A nanobody against recombination endonuclease VII

The target is recombination endonuclease VII from Streptomyces, or possibly one domain of it. Its site brings together a proline-rich N-terminal stretch, strands bearing hydrophobic side chains and arginines, and part of a helix. Every structure and binding effect described here is computed rather than measured.

Target sequence: MNAHEMLPVPRAAGLAPERVTGKRCVWCGGADTVVLGPRLSVIGLALKRWHPRGCRPCTRREASRMHGIHITTCARCAHRDYCSDARALYELALYRQKSG

Starting nanobody: QLQLVESGGGLVQPGGSLRLSCEASGFTFSTYDMGWYRQAPGKQRELVAFIYSSGSTAYADSVKGRFTISRDNAKNTVYLQMNSLRPEDTAIYYCAKILGYNDNLDPGAAKYWGKGTPVTVSS

Here is the predicted structure of the unmutated complex.
């Protein structure tokens, strides 16, 4: 799974339209965004697919937070084995991942 | 240990009804959103109905008006009432615990699945 797709996003319901449409960062409303991958969510009592984007600072912050959660809940990480998901989240937190 | 056990599937004629049940154990059921998904032969698994822990619901367009999702927190059970069944509703139906933190209901986002209950709609 792409590390960007593993990042938690705010519920689409109640977000300003520009955050839902991907014109602005889904977390802070800032510009200069990167693709996070599609989501299927409840919006206005309907199931809708949407394409959030996040600014680089918020993306790094959320990747760092998700890395911390992942390393405590993943069996492979608990055994100190190679885990591609943990590595991808860590690299995204340092903004070293090339494609999203 | 977390378990989701679906039941209530079977063979039914077009226009008929079935009620699916999913009994949950091993987690605090009342605090989690739940969903029903289905997978027809040769097709990808798709969301059919979703219910918030609060009881609010949403449906795929293909089943809206015919299917009703509900929950009984006292029984740790989520239901799918399926009315006016059609041959295209034939599938294995899966109950899912929704983690919710990435606001993504696609089946590829990490979820816990039941074993499935088969539903066949055939004349």
């Amino acid at each position: 799974m792409n590390a960007h797709e593993m990042l938690p996003v705010p519920r689409a319901a109640g977000l300003a339209p520009e955050r839902v449409t991907g014109k602005r960062c889904v977390w802070c409303g800032g510009a200069d965004t990167v693709v996070l991958g599609p989501r299927l969510s409840v919006i206005g009592l309907a199931l809708k697919r949407w394409h959030p984007r996040g600014c680089r600072p918020c993306t790094r912050r959320e990747a760092s937070r998700m890395h911390g959660i992942h390393i405590t809940t993943c069996a492979r990480c608990a055994h100190r084995d190679y885990c591609s998901d943990a590595r991808a989240l860590y690299e995204l937190a340092l903004y070293r991942q090339k494609s999203g | 240990q977390l378990q989701l056990v679906e039941s209530g599937g079977g063979l039914v004629q077009p226009g008929g009804s079935l009620r699916l049940s999913c009994e949950a154990s091993g987690f605090t059921f009342s605090t989690y959103d739940m969903g029903w998904y289905r997978q027809a032969p040769g097709k990808q698994r798709e969301l059919v109905a979703f219910i918030y822990s609060s009881g609010s619901t949403a449906y795929a367009d293909s089943v809206k008006g015919r299917f009703t999702i509900s929950r009984d927190n006292a029984k740790n059970t989520v239901y799918l009432q399926m009315n006016s069944l059609r041959p295209e509703d034939t599938a294995i139906y899966y109950c899912a615990k929704i983690l919710g933190y990435n606001d993504n209901l696609d089946p590829g986002a990490a979820k816990y699945w039941g074993k499935g209950t088969p539903v066949t709609v055939s004349s």

The nanobody initially meets the target strands through CDR2, CDR3 and a framework leucine, while its CDR1 residue Asp33 forms a salt bridge with target Arg11. Each design mutates the incumbent, the best binder so far. Residues belong to the binder unless marked as the target's.

The mutation p.Leu105Trp enlarges a CDR3 leucine that rests against target Leu40 and Ser41 and shares a backbone hydrogen bond with the former. The predicted interaction loses strength against the starting design. No reliable pose emerges, but the indole may be too bulky where the backbones pair.

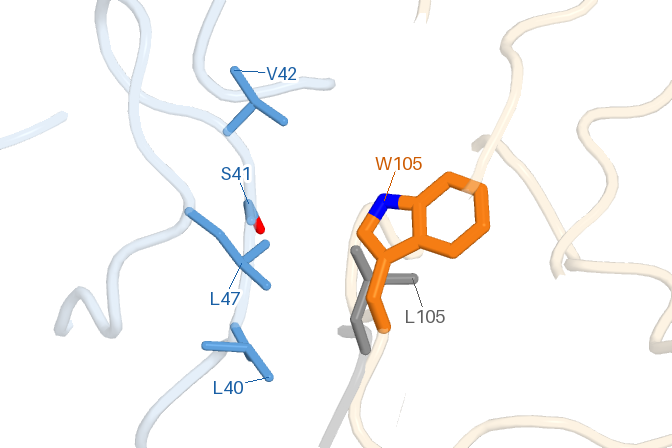
Mutation p.Leu105Trp near target Leu40, Ser41 and Val42, with the old side chain gray, the new one orange and target residues blue. Only one of the repeated predictions is pictured each time, with dashes for its possible hydrogen bonds; the discussion ignores those that don't recur across predictions.

In CDR3, p.Tyr101Pro replaces a ring lying against Met66 of the target helix. It impairs predicted binding relative to the incumbent and leaves the pose uncertain. Proline both removes the aromatic surface and constrains the backbone, and either could be responsible.

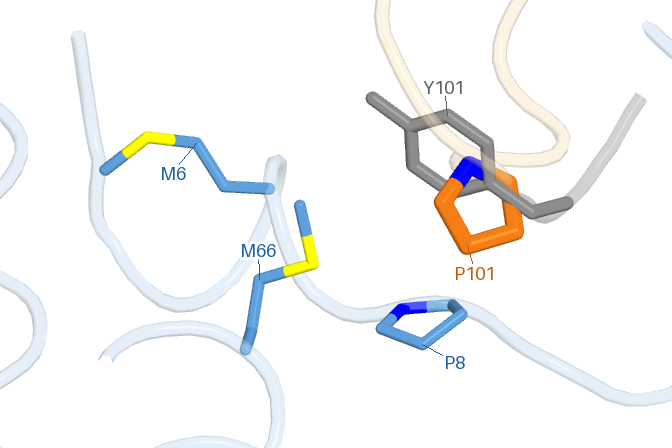
Mutation p.Tyr101Pro near target Met6, Pro8 and Met66.

The design p.Phe50Val/p.Tyr101Gly/p.Asn102Leu changes a CDR2 contact with target Val42, the ring against target Met66, and a residue whose backbone hydrogen-bonds to target Arg39. Binding is estimated to diminish against the incumbent. There is no dependable pose to interpret, though losing two aromatic contacts is a plausible cost.

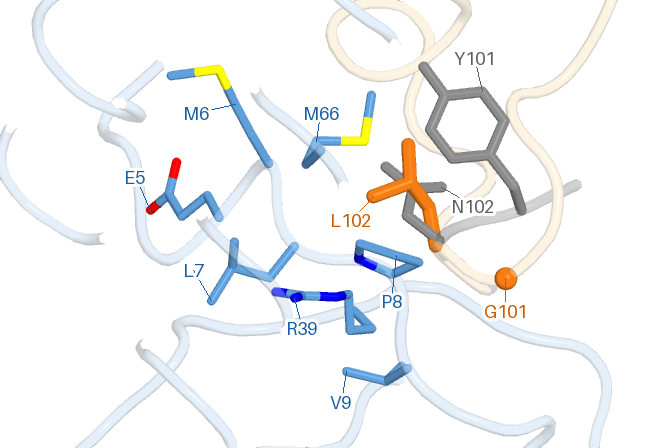
Mutations p.Tyr101Gly/p.Asn102Leu near target Pro8, Arg39 and Met66.

With p.Asp103Thr/p.Leu105Phe/p.Gly108Tyr, three CDR3 residues change. Asp103 lies against target Arg11 and hydrogen-bonds to target Ser41 and the backbone of target Ala12, Leu105 pairs with target Leu40, and Gly108 grazes target Met1. The modelled hold is looser than the incumbent's. The pose is unresolved, but disruption of the aspartate's hydrogen bonds may contribute.

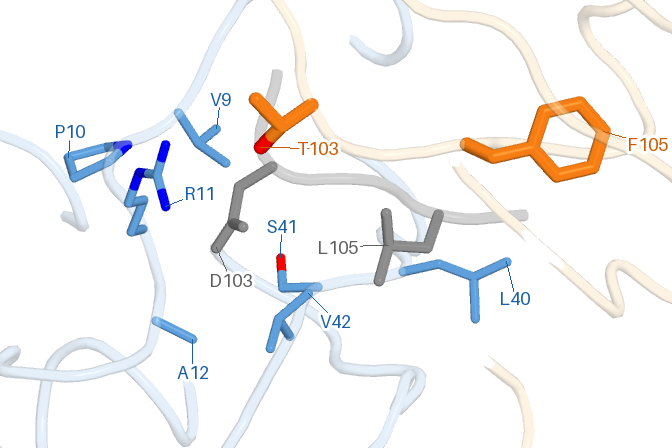
Mutations p.Asp103Thr/p.Leu105Phe near target Arg11, Ala12, Leu40 and Ser41.

The mutation p.Asn102Asp puts a charge on the residue whose backbone bonds to target Arg39. This CDR3 change strengthens predicted binding and becomes the incumbent. Asp102 sits against target Pro8 and hydrogen-bonds to the backbone of target Val9. Asp103 gains packing and a backbone hydrogen bond with that same valine, while Tyr101 loses its packing against target Met66. The carboxylate may suit the arginine-rich surroundings and settle the loop along the target's N-terminal stretch.

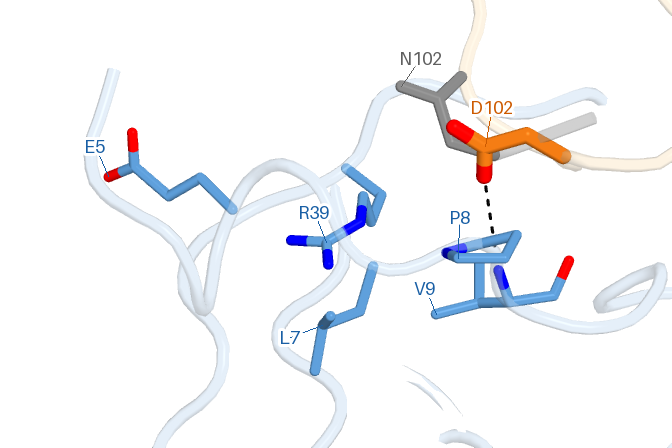
Mutation p.Asn102Asp near target Pro8, Val9 and Arg39.

The design p.Asp102Ser/p.Asn104Gly/p.Lys111Thr replaces that new aspartate, an asparagine that meets target Arg39 and bonds to the backbone of target Leu40, and a CDR3 lysine touching target Thr73. Compared with the incumbent, it is predicted to be far worse. No credible pose results, perhaps because shorter side chains give up hydrogen bonds and glycine loosens the loop.

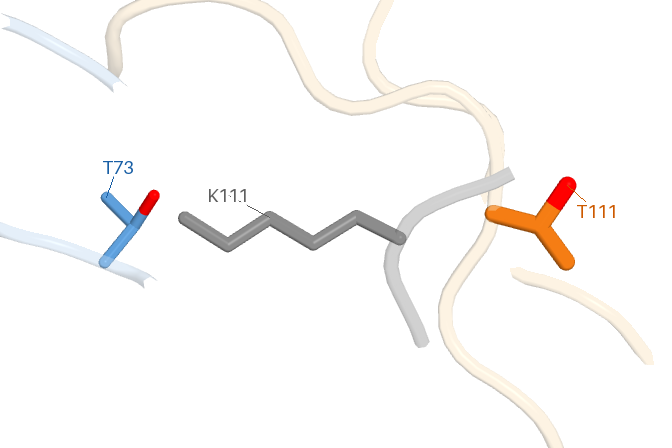
Mutation p.Lys111Thr near target Thr73, overlaid on the earlier design's pose.

In p.Thr57Glu/p.Tyr101Phe/p.Asp102Asn, the aspartate against target Pro8 and Val9 reverts. Thr57 in CDR2 only brushes target Leu45, and Tyr101 now only skims target Pro8, Val9, Arg65 and Ile69. The computed interaction is weaker than the incumbent's, with no settled pose. Undoing the earlier gain at position 102 is a likely cause, though the other mutations may share in it.

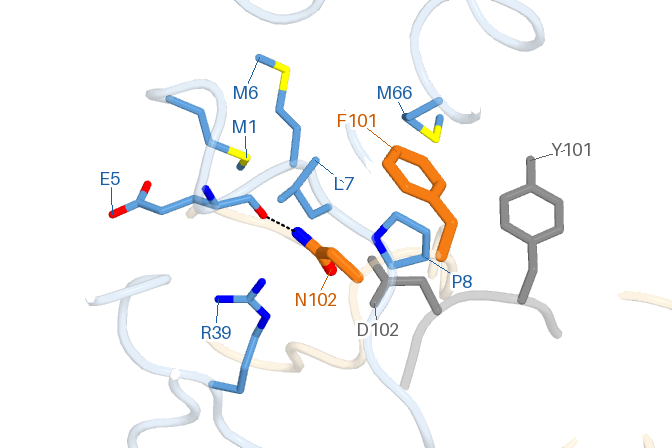
Mutations p.Tyr101Phe/p.Asp102Asn near target Pro8, Arg39 and Met66.

The CDR2 design p.Phe50Val/p.Ala58Leu/p.Tyr59Ser alters a ring on target Val42, an alanine against target Val42 and Leu47, and a tyrosine just reaching target Leu47. It impairs predicted binding relative to the incumbent. Its contacts cannot be assigned, but leucine may crowd a place where alanine fits.

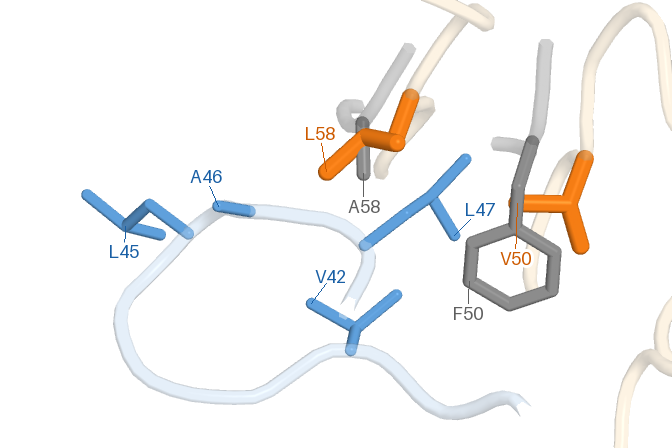
Mutations p.Phe50Val/p.Ala58Leu near target Val42, Leu45 and Leu47.

On its own, p.Asn104Tyr replaces the amide that lies along target Arg39 and bonds to the backbone of target Leu40. Binding is estimated to fall sharply below the incumbent's, and no trustworthy pose remains. A large ring probably cannot reproduce the short amide's hydrogen bond in the same space.

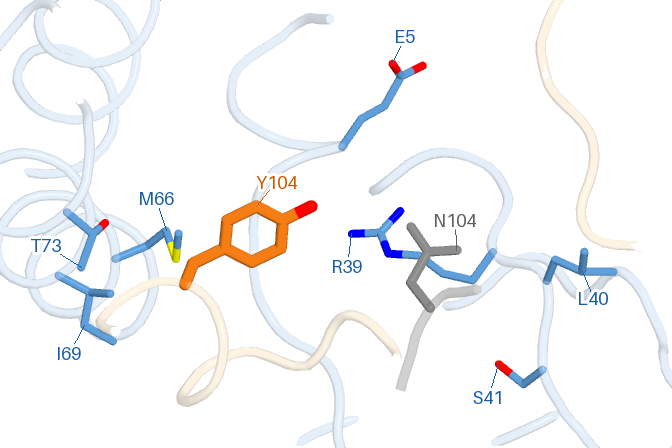
Mutation p.Asn104Tyr near target Arg39, Leu40 and Ser41, overlaid on the earlier design's pose.

The pair p.Tyr52Glu/p.Asp106Phe changes a CDR2 ring touching target Arg11 and Val42 and a CDR3 aspartate salt-bridged to target Arg49. It leaves the predicted hold tighter, and both mutations enter the incumbent. Phe106 nestles against target Pro38, Arg39, Leu40 and Arg49, whereas Glu52 hardly reaches target Arg11. Tyr101 regains target Met66, although Asp33 loses its salt bridge and Ala58 its packing with target Val42. Covering a nonpolar patch, to which arginine stems can contribute, may be worth more than the former charge pair, but neither mutation is tested alone.

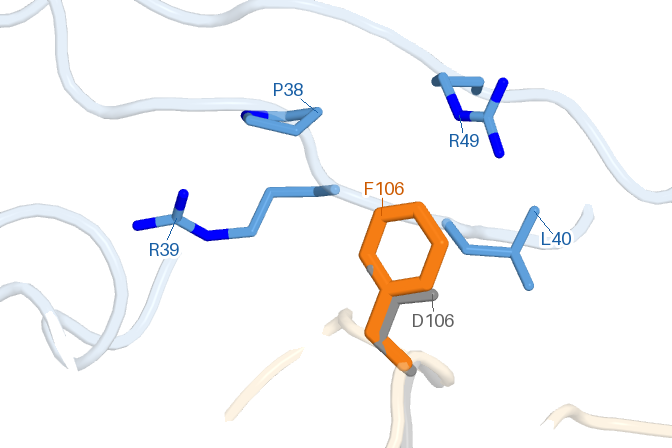
Mutation p.Asp106Phe near target Pro38, Arg39, Leu40 and Arg49.

The design p.Phe50Val/p.Leu99Phe/p.Ala109Ser changes the ring on target Val42 and two CDR3 residues, Leu99 with no lasting target contact and Ala109 grazing target Met1. The combination strengthens predicted binding and is carried forward as the incumbent. Val50 only brushes target Val42 and Leu47, Phe99 finds no steady partner, and Ser109 still grazes target Met1. Elsewhere, Asp33 recovers its salt bridge, Ala58 regains target Val42, and Leu105 gains packing against target Ser41. The benefit seems indirect, and since p.Phe50Val also appears in two losing designs, it cannot simply be credited to valine.

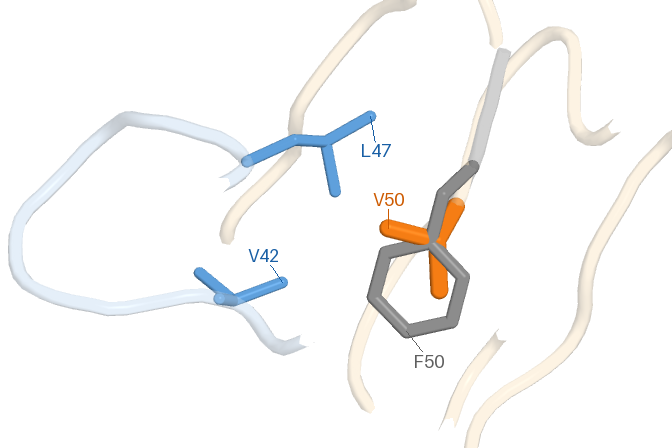
Mutation p.Phe50Val near target Val42 and Leu47.

In p.Tyr101Val/p.Asp102Lys/p.Asp103Met, the tyrosine now lying on target Met66 and Ile69 is replaced along with both aspartates, which between them bond to target Val9, Ala12 and Ser41. Against the incumbent, the prediction is much worse, with no clear pose. Removing two negative charges and adding a positive one probably suits this arginine-rich site poorly.

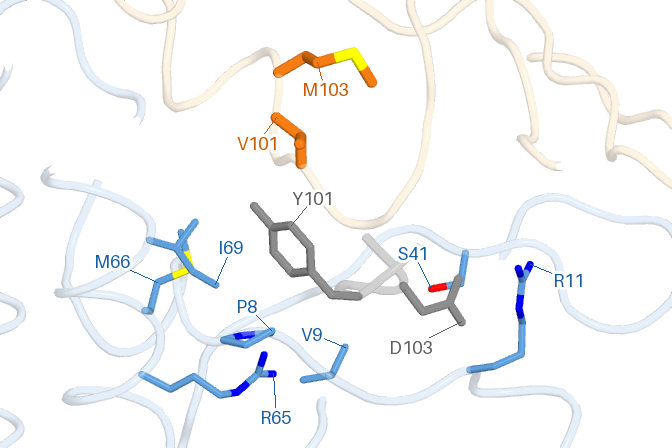
Mutations p.Tyr101Val/p.Asp103Met near target Arg11, Ser41, Met66 and Ile69, overlaid on the earlier design's pose.

The design p.Val50Phe/p.Ile98Leu/p.Phe106Ser changes the valine brushing target Val42 and Leu47, a CDR3 isoleucine without steady target contact, and the ring covering the patch around target Pro38. The predicted interaction loses much strength against the incumbent. Phe50 meets target Val42 again and Leu98 has no steady partner, while Ser106 merely grazes target Leu40. The Asp33 salt bridge goes, and target Ser41 loses a hydrogen bond from Asp103 and packing from Leu105. Uncovering the patch is a likely contributor.

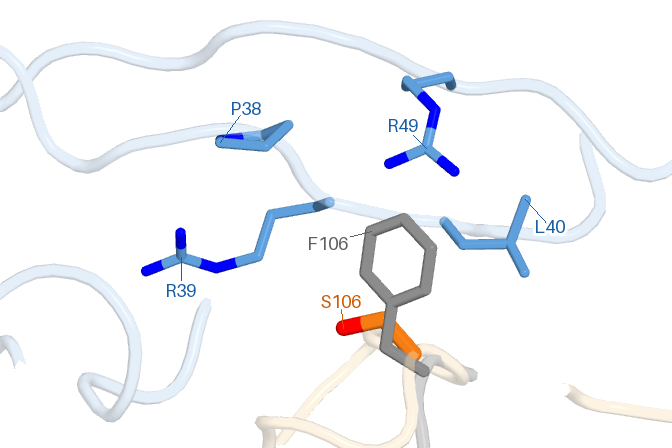
Mutation p.Phe106Ser near target Pro38, Arg39, Leu40 and Arg49.

The pair p.Asn104Asp/p.Phe106Asn alters two residues that both contact target Arg39 and Leu40. It severely impairs predicted binding relative to the incumbent and yields no reliable pose. Aspartate lacks the amide's hydrogen-bond donor and asparagine lacks the ring's nonpolar face, so both may cost something.

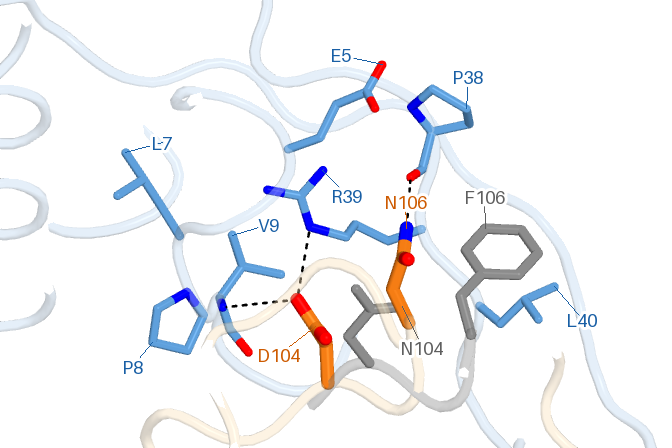
Mutations p.Asn104Asp/p.Phe106Asn near target Pro38, Arg39 and Leu40.

With p.Val50Phe/p.Tyr101Glu/p.Phe106Asn, the valine near target Val42 grows, and the rings on the target helix and the target Pro38 patch give way to polar groups. Binding is estimated to drop far below the incumbent's. The pose is uncertain, but the loss of two aromatic contacts would be a reasonable explanation.

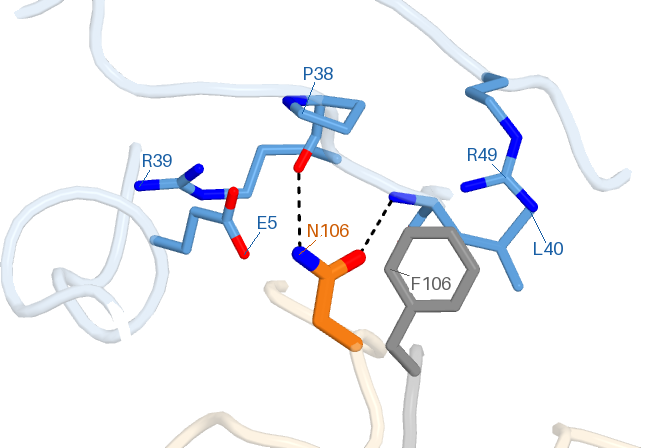
Mutation p.Phe106Asn near target Pro38, Leu40 and Arg49.

The design p.Tyr101Trp/p.Phe106Met puts other hydrophobic groups in place of the rings on target Met66 and Ile69 and the target Pro38 patch. The modelled hold is much looser than the incumbent's. Trp101 touches target Pro8 and Ile69 but loses target Met66, and Met106 keeps only target Arg39 and Leu40. Shape apparently matters as well as hydrophobicity.

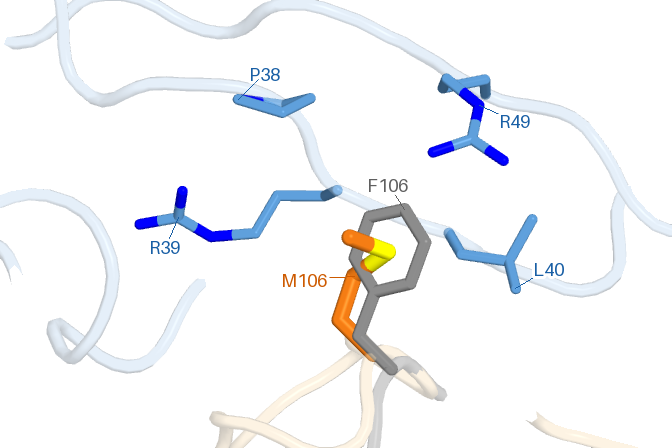
Mutation p.Phe106Met near target Pro38, Arg39, Leu40 and Arg49.

In p.Tyr101Glu/p.Ser109Ile, the tyrosine on the target helix and the serine grazing target Met1 are replaced. These CDR3 changes greatly weaken predicted binding against the incumbent, leaving no dependable pose. A carboxylate is probably a poor partner for target Met66 and Ile69, though the part played by Ile109 is unknown.

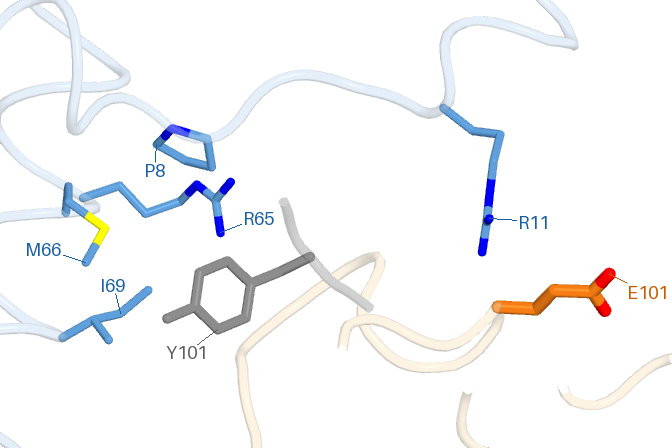
Mutation p.Tyr101Glu near target Arg65, Met66 and Ile69, overlaid on the earlier design's pose.

The design p.Asn104Asp/p.Phe106Asn/p.Ser109Ala changes the two residues on target Arg39 and Leu40 and restores alanine beside target Met1. Set against the incumbent, it is computed to be far worse, and its pose is unresolved. The same pair fares similarly without p.Ser109Ala, which suggests that positions 104 and 106 account for the loss.

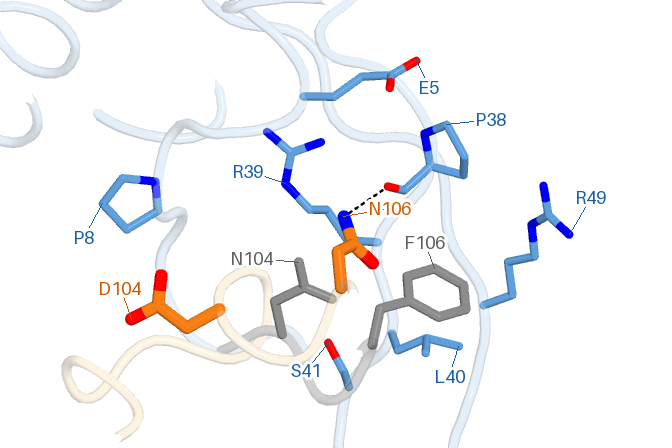
Mutations p.Asn104Asp/p.Phe106Asn near target Arg39, Leu40, Ser41 and Arg49.

The mutation p.Leu105Phe replaces the leucine against target Leu40 and Ser41. The predicted interaction is much weaker than the incumbent's. Phe105 keeps the backbone hydrogen bond and contacts target Leu40 and Val42, but Tyr101 loses its packing with target Ile69 and Asp103 its packing with target Val9. As with tryptophan, the ring may be too large for the loop to sit undisturbed.

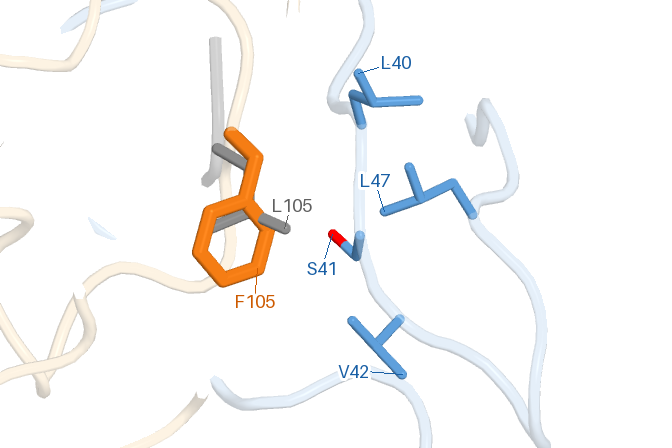
Mutation p.Leu105Phe near target Leu40, Ser41, Val42 and Leu47.

The best design overall is p.Phe50Val/p.Tyr52Glu/p.Leu99Phe/p.Asn102Asp/p.Asp106Phe/p.Ala109Ser, predicted to bind far better than the starting nanobody. Its interface is modelled with moderate confidence, and in it Glu52 joins Asp33 in forming salt bridges with target Arg11.

Final sequence: QLQLVESGGGLVQPGGSLRLSCEASGFTFSTYDMGWYRQAPGKQRELVAVIESSGSTAYADSVKGRFTISRDNAKNTVYLQMNSLRPEDTAIYYCAKIFGYDDNLFPGSAKYWGKGTPVTVSS

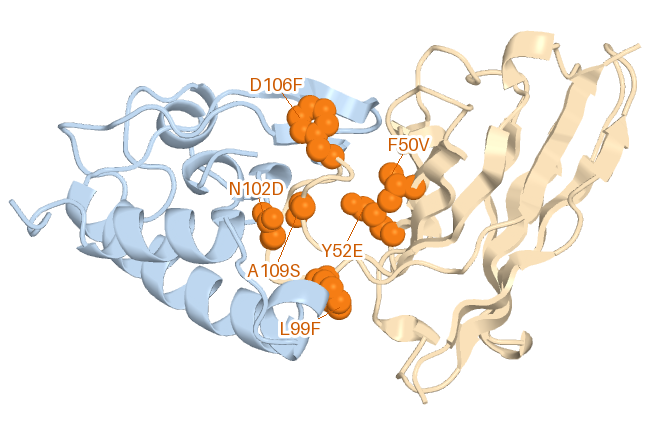
The whole final complex, with the target pale blue, the binder pale orange and side chains that differ from the start as orange spheres.

The predictions favor a binder whose CDR3 residues 101 to 106 carry the interface. They favor tyrosine at 101 against target Met66 and Ile69, and aspartates at 102 and 103, which together hydrogen-bond to the target's N-terminal backbone and target Ser41. Along the target strand they prefer a small amide at 104, leucine at 105, and phenylalanine at 106 over target Pro38, Arg39, Leu40 and Arg49. Around this core, acidic residues at 33 and 52 pair with target Arg11, while binder Leu47 and Ala58 cover target Leu40, Val42 and Leu47.

Single mutations argue against proline at 101, tyrosine at 104 and aromatic rings at 105. With less certainty, because the mutations come in groups, the predictions also disfavor removing the acids at 102 and 103, placing a charge at 101, and exchanging the ring at 106 for a small polar or flexible side chain.